# A helical minibinder on the strands and loops of an Smr/MutS family protein

The surface covered by the binder lay on an Smr/MutS family protein from unclassified Bacillota, possibly a single domain of it. Strands there offered nonpolar and aromatic side chains, flanked by loops and a short acidic helix. A 90-residue minibinder faced this patch mainly with its second helix.

Target sequence: MREVDLHGMPTSQALDAFAIAYENALRETPGRPFKVIHGYGSSGEGGHTRNAIRSWLRASSSSLTWVPGEEVDGNPGYTLVYPERRLPKGAARMHDAIVDYCSRERTRSHVIGRFVRRASEAEIAEALRQLEMKGRLRTFVRQGKKYYIASDR

Starting binder: NPLAEPLSRKQFERGVKRAEGLLRKTEKAHKKEKDGAAYIHAFALLELANYLLPRARNKEEKRQARALQARAQALMREAEENEERRRRNQ

Co-folded model of the target and the binder:
């Protein structure tokens, strides 16, 4: 199984190395998972790197699936990644991030508040409409408020 | 790994519960026709079974781990076959 060892790297450098390893795995071993070794301890940057990598993976659900090492052998120091498409960029990355944020039910105001640093309210509202049309979010009304929650049609 | 220390009963049982979770995720991915997600969860199940087998204390735990291995391998083959079938039908 292909591996990338990010141990001992500053987190920003580890993210760059991850992106390169992901693209290499997608190109060279399509249809196979690879292992990301990032650590988890409080000494050095292991915990920060794990959190940053997994945040990126959560915001990439349109392109990949992943499994934390905790769910495999109880080891939080690695993550399994199954690449299907290139890592999302721009609007696609924001769409994936919105879907992840809506893994729990969220109001429109919650979503706007979360993403206003990245996009205008109009852009966020358009993203919500597109995600609902694509079936990646569903909506419901409770006590007169519209809520969004991640769904997969 | 023949050098692995056996797990306690509770540790092994927690491993089996994780395996059940991975099985549920595999089945959910399969029902949603998400072949890649089905594959990676079945692959994770195989890795877990390979972790449990050398750490089993007795014949019953070894039998459980071998059954999980066989189940994972079958699910991985199924996901690969489904992916190929869908690709041909596009």
């Amino acid at each position: 199984m292909r591996e990338v060892d990010l141990h001992g790297m500053p987190t920003s450098q580890a993210l760059d190395a991850f992106a390169i390893a992901y693209e290499n795995a997608l190109r060279e071993t399509p249809g196979r998972p690879f292992k990301v070794i990032h650590g988890y301890g409080s000494s050095g940057e292991g915990g920060h790197t794990r959190n940053a990598i997994r945040s990126w993976l959560r915001a990439s659900s349109s392109s990949l699936t992943w499994v934390p090492g905790e769910e495999v052998d109880g080891n939080p120091g690695y993550t399994l990644v199954y690449p299907e498409r290139r890592l999302p960029k721009g609007a696609a990355r924001m769409h994936d991030a919105i879907v992840d944020y809506c893994s729990r039910e969220r109001t429109r105001s919650h979503v706007i508040g979360r993403f206003v640093r990245r996009a205008s309210e109009a852009e966020i509202a358009e993203a919500l409409r597109q995600l609902e049309m694509k079936g990646r979010l569903r909506t419901f009304v409770r006590q007169g408020k519209k809520y969004y929650i991640a769904s997969d049609r | 790994n023949p050098l692995a220390e056996p797990l306690s009963r509770k540790q092994f049982e927690r491993g089996v519960k994780r395996a059940e979770g991975l099985l549920r995720k595999t089945e959910k991915a399969h029902k949603k026709e998400k072949d890649g997600a089905a594959y990676i969860h079945a692959f994770a199940l195989l890795e877990l079974a390979n972790y449990l087998l050398p750490r089993a204390r007795n014949k019953e735990e070894k039998r459980q781990a071998r059954a999980l291995q066989a189940r994972a391998q079958a699910l991985m083959r199924e996901a690969e076959e489904n992916e190929e079938r869908r690709r041909r039908n596009q």

All structures and outcomes here were computed, and no statement about binding rests on an experiment. Each mutant was built from the working design, the best obtained up to that point, and compared with it.

## The central face of helix 2

The binder mutant F43→L + L48→Y was predicted to impair binding severely. In the starting design, F43 had rested against target M1, P33 and L80, and L48 against target V72. The mutant had no reliable placement, so the smaller side chain at 43 and the bulkier one at 48 could not be judged separately.

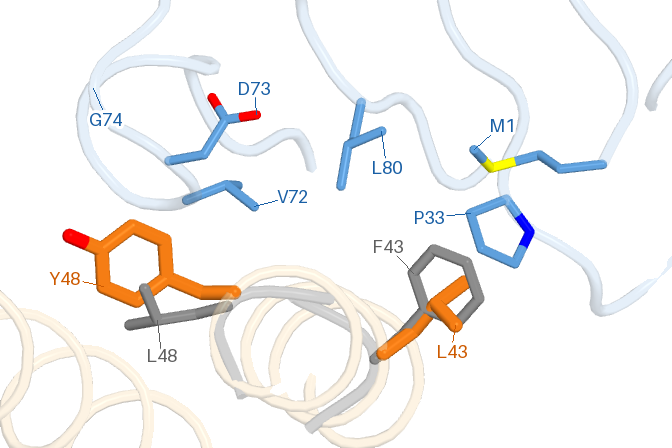
F43→L + L48→Y, laid onto the earlier pose near target M1, P33, V72 and L80, with old side chains gray, new ones orange and target residues blue. The close-ups each come from a single predicted structure, whose polar contacts are dashed; the description keeps to bonds found in a majority of the models.

V16→I + E47→I was predicted to strengthen binding and became the working design. Position 16, in helix 1, made no lasting contact with the target either way. Binder E47 had only grazed target V72, whereas isoleucine packed against V72 and L80. Exchanging a carboxylate for hydrocarbon beside these nonpolar residues plausibly helped, although the replacements were not tested apart. Binder A44 also reached V72, A37 left target T65, and the hydrogen bond from binder R18 moved from the backbone of V72 to that of E70.

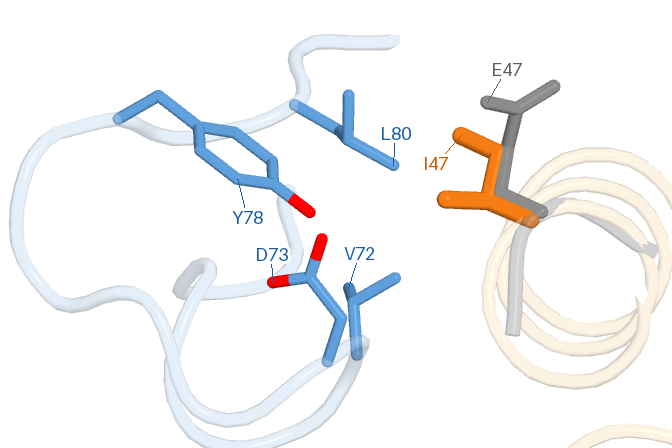
E47→I beside target V72, D73, Y78 and L80.

## The flanks of the patch and position 47

The calculation strongly disfavored R18→Y + Y39→R + F43→L + Y51→S. Binder R18 and Y51 had met the target's acidic helix, at E70, E71 and D73, while Y39 and F43 had lain against target P33 and its neighbors. With a positive charge and the original aromatic rings removed together, no dependable complex emerged, and no single replacement could be blamed.

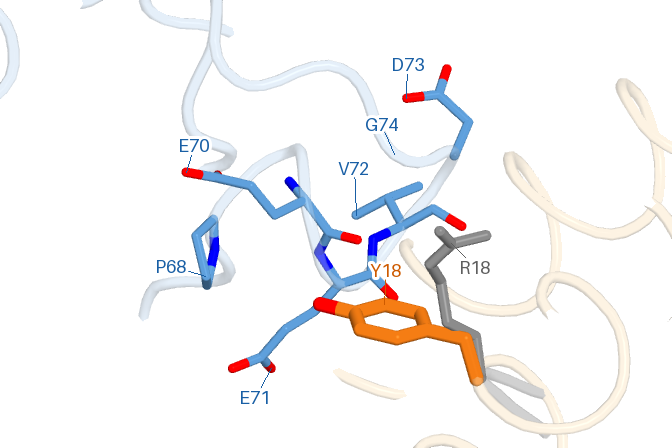
R18→Y, laid onto the earlier pose near target E70, E71, V72 and D73.

Y39→L + I47→V was predicted to be deleterious. Leucine at 39 still touched target P33 and Y82, but lacked the flat ring that often suits proline and tyrosine partners. The shorter valine at 47 kept target V72 and lost L80. Binder R18 also lost its hydrogen bond to target E70, and new contacts from binder L48 and E83 apparently did not compensate.

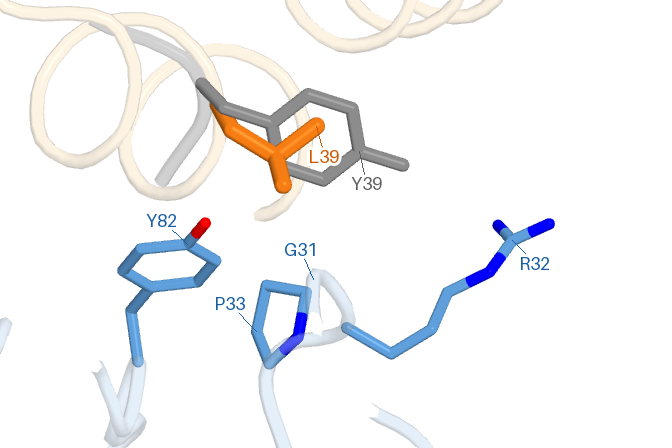
Y39→L beside target G31, R32, P33 and Y82.

I47→L alone was predicted to stabilize the complex and was carried forward. Leucine packed against target V72 and L80 just as isoleucine had, and binder A44 lost its contact with V72, so the contacts did not explain the gain. Leucine's greater preference for helices may have contributed.

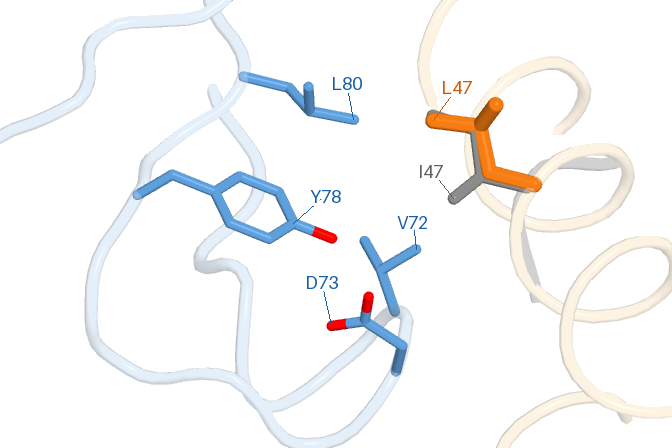
I47→L beside target V72, D73, Y78 and L80.

A large loss of binding was predicted for R18→K + K34→D + H41→Y + L47→K, which could not be placed with confidence. Binder R18 had bonded to the backbone of target E70, K34 had touched target D152, and H41 had brushed target T65 and V67. An acid near D152 and a charge in place of L47, beside nonpolar V72 and L80, were both plausible liabilities.

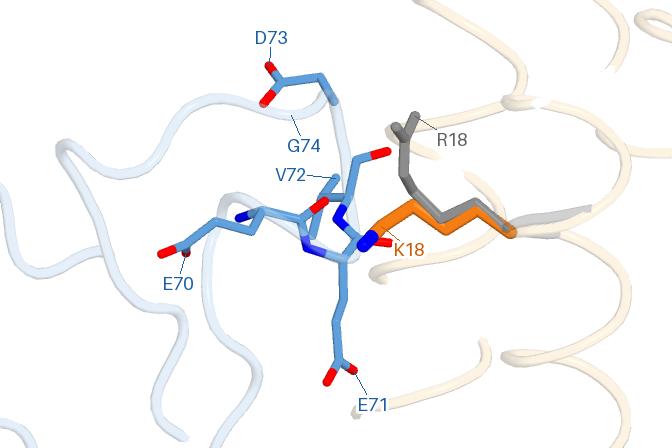
R18→K, laid onto the earlier pose near target E70, E71, V72 and D73.

## Around target P33 and V72

F43→V + L48→N + Q73→E + E78→Q was favored by the calculation, and all four replacements entered the working design. Valine at 43 retained only target P33, giving up M1 and L80. Asparagine at 48 still packed against target V72 and added a hydrogen bond to its backbone, a polar interaction that leucine's side chain cannot make. Binder positions 73 and 78, in helix 3, had no steady target contact before or after. Elsewhere, binder R18, Y39 and H41 gained packing against target D73, R32 and V67, respectively. The new hydrogen bond was an appealing explanation, but its contribution was not isolated.

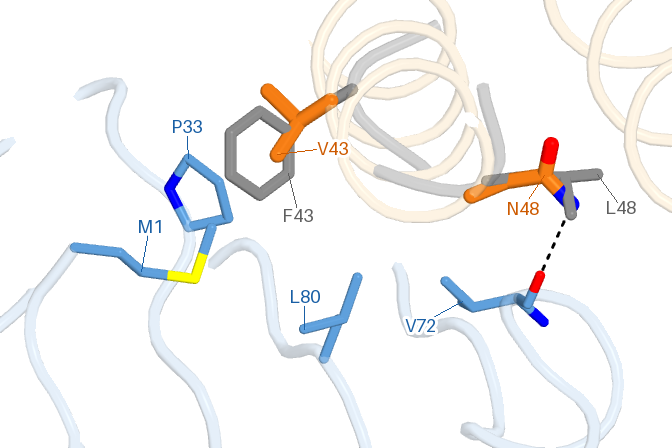
F43→V + L48→N beside target M1, P33, V72 and L80.

H41→V + N48→I was predicted to weaken binding greatly. Histidine had packed against target V67, and isoleucine could not reproduce the hydrogen bond from N48 to target V72. No trustworthy pose was found. Since leucine had earlier served at 48, the missing bond seemed an incomplete explanation; two β-branched residues may also have sat poorly in helix 2.

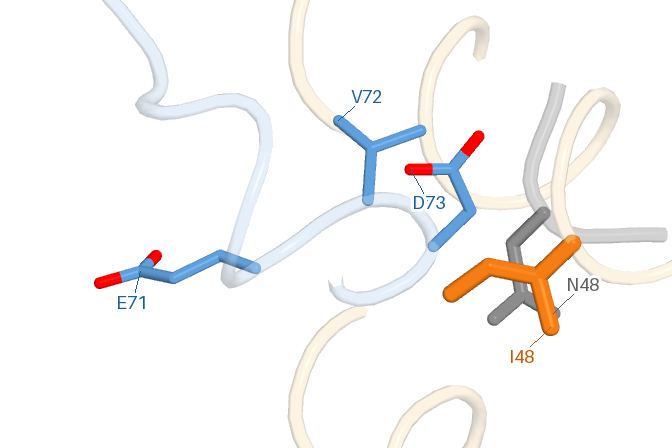
N48→I beside target E71, V72 and D73.

## The target strands and acidic helix

I40→V + N48→E was predicted to be highly deleterious, leaving the binder's position unresolved. I40 had nestled among target P33, T65, W66, V67, L80, V81 and Y82, a site that valine might underfill. Glutamate at 48 exchanged a hydrogen-bond donor for a negative charge near target E71 and D73. Either change could have been responsible.

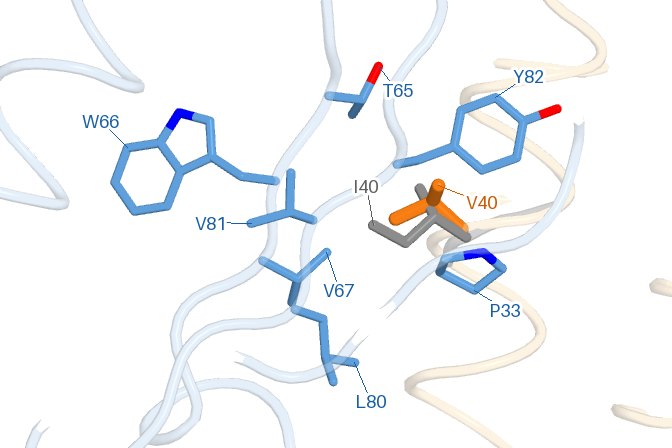
I40→V, laid onto the earlier pose among target P33, T65, W66, V67, L80, V81 and Y82.

R18→E + I40→E was predicted to destabilize the complex markedly. The binder moved to a different pose, in which E40 touched target S109 and formed a salt bridge with K145. E18 made no persistent contact, where arginine had engaged target E70 and D73. The original site probably suited neither a buried charge at 40 nor an acid facing its acidic helix.

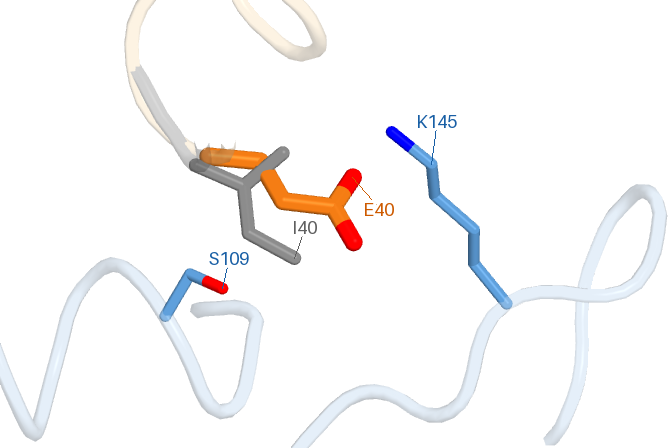
I40→E beside target S109 and K145, with the old binder laid onto the new pose.

On its own, L22→T was predicted to impair binding substantially. This helix 1 leucine had lightly touched target V67, E71 and V72, and threonine only grazed E71. Binder Y39 and H41 lost their contacts with target R32 and V67, the R18 hydrogen bond returned from target E70 to V72, and binder L47 gained packing against V72. Such scattered changes suggested that L22 supported the arrangement of the binder's helices.

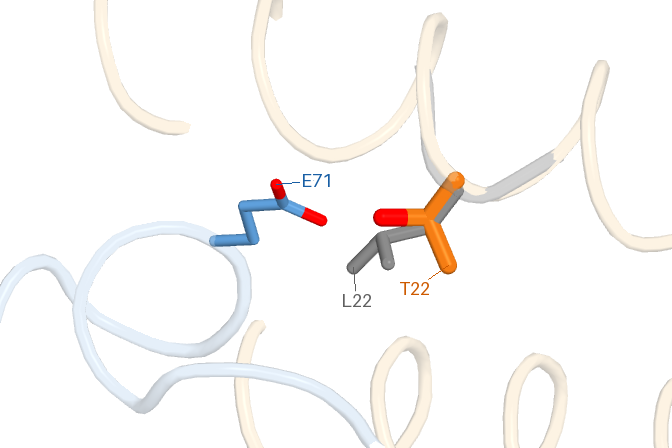
L22→T beside target E71, with the old binder laid onto the new pose.

Y51→N was predicted to be neutral and was not retained. Asparagine touched target D73 as tyrosine had, although binder N48 lost its packing against V72. This polar edge apparently had no need of an aromatic ring.

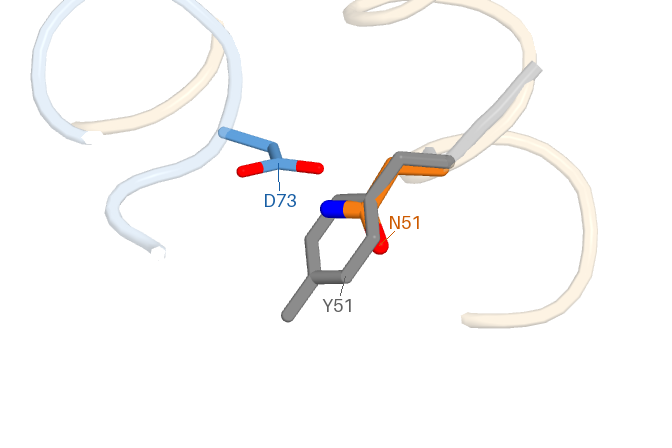
Y51→N beside target D73.

## The target loops and neighboring strands

V43→I + E80→L was disfavored by the calculation. Isoleucine kept the contact with target P33, but leucine in helix 3 could not maintain the salt bridge from binder E80 to target R32. Binder Y39, I40 and N48 also lost packing against target R32, W66 and V72, respectively. The missing ion pair was a likely cost, though the added bulk at 43 could have mattered too.

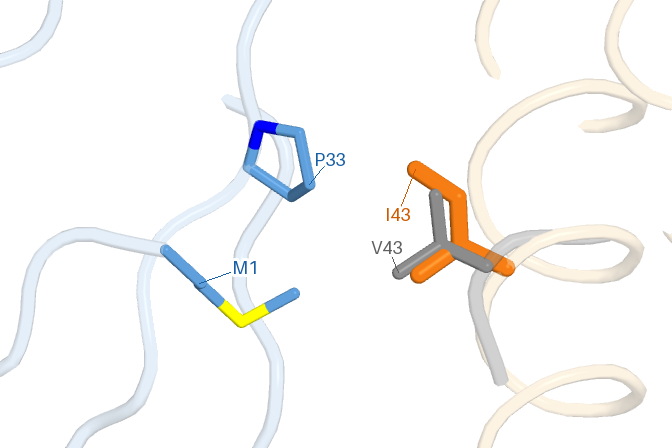
V43→I beside target M1 and P33.

G36→D + A37→V was predicted to weaken binding sharply, and yielded no convincing pose. At the start of helix 2, binder G36 had skimmed target Y82 and E84, and A37 had skimmed target T65. Larger side chains may have obstructed this close approach, and aspartate may have been repelled by E84.

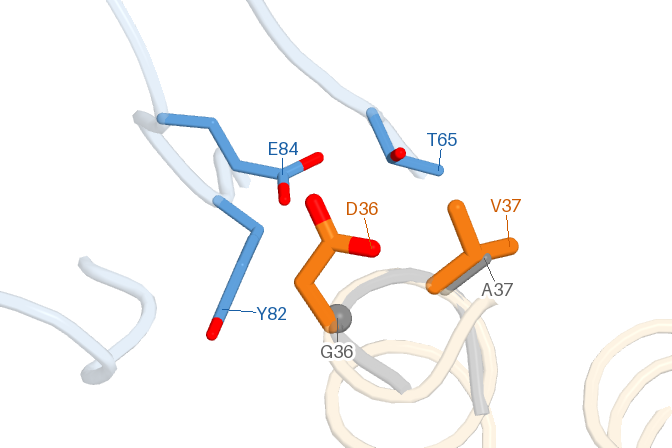
G36→D + A37→V, laid onto the earlier pose near target T65, Y82 and E84.

I40→L was predicted to leave binding essentially unchanged, so isoleucine stayed. Leucine kept target P33, T65, W66, V67 and Y82 while losing L80 and V81. The site seemed to accept either shape of an equally large aliphatic side chain.

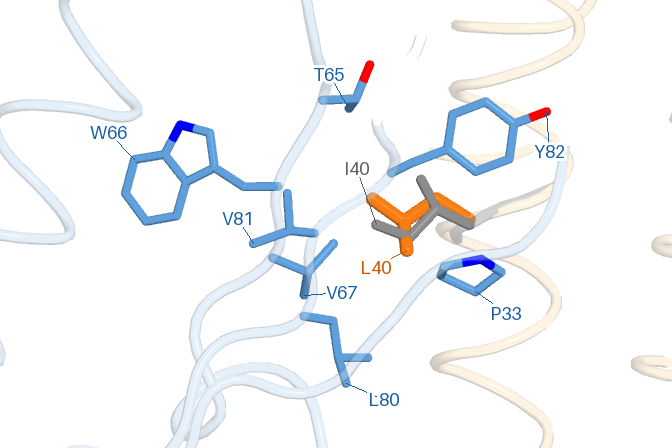
I40→L among target P33, T65, W66, V67, L80, V81 and Y82.

## The assembled interface

The best design carried V16→I + F43→V + E47→L + L48→N + Q73→E + E78→Q. It had a confidently modelled interface and was predicted to bind far better than the starting design.

Final binder: NPLAEPLSRKQFERGIKRAEGLLRKTEKAHKKEKDGAAYIHAVALLLNANYLLPRARNKEEKRQARALQARAEALMRQAEENEERRRRNQ

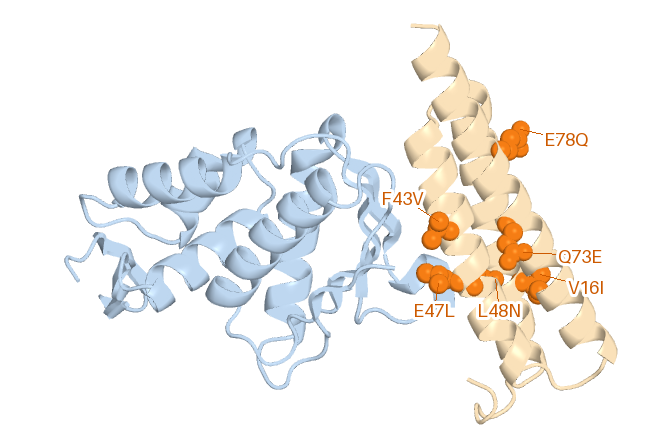
The whole final complex, with the target pale blue, the binder pale orange and side chains that differ from the start as orange spheres.

The predictions favored a nonpolar center with polar attachments around it. The center called for isoleucine or leucine at binder position 40 against the target strands, and leucine at 47 near target L80, with L22 in apparent support. The best design also placed Y39 and V43 against target P33, and H41 against V67. Around them, binder R18 and N48 donated hydrogen bonds to the backbones of target E70 and V72, while binder K25 and E80 formed salt bridges with target E71 and R32. Position 51 accepted tyrosine or asparagine.

The clearest single replacement to avoid was threonine at 22. The calculations also argued against charge at 40, lysine or valine at 47, acids facing the target's acidic helix, larger residues at 36 and 37, and the loss of R18, Y39 or E80. These cautions came from combined replacements and were therefore less certain for any one position.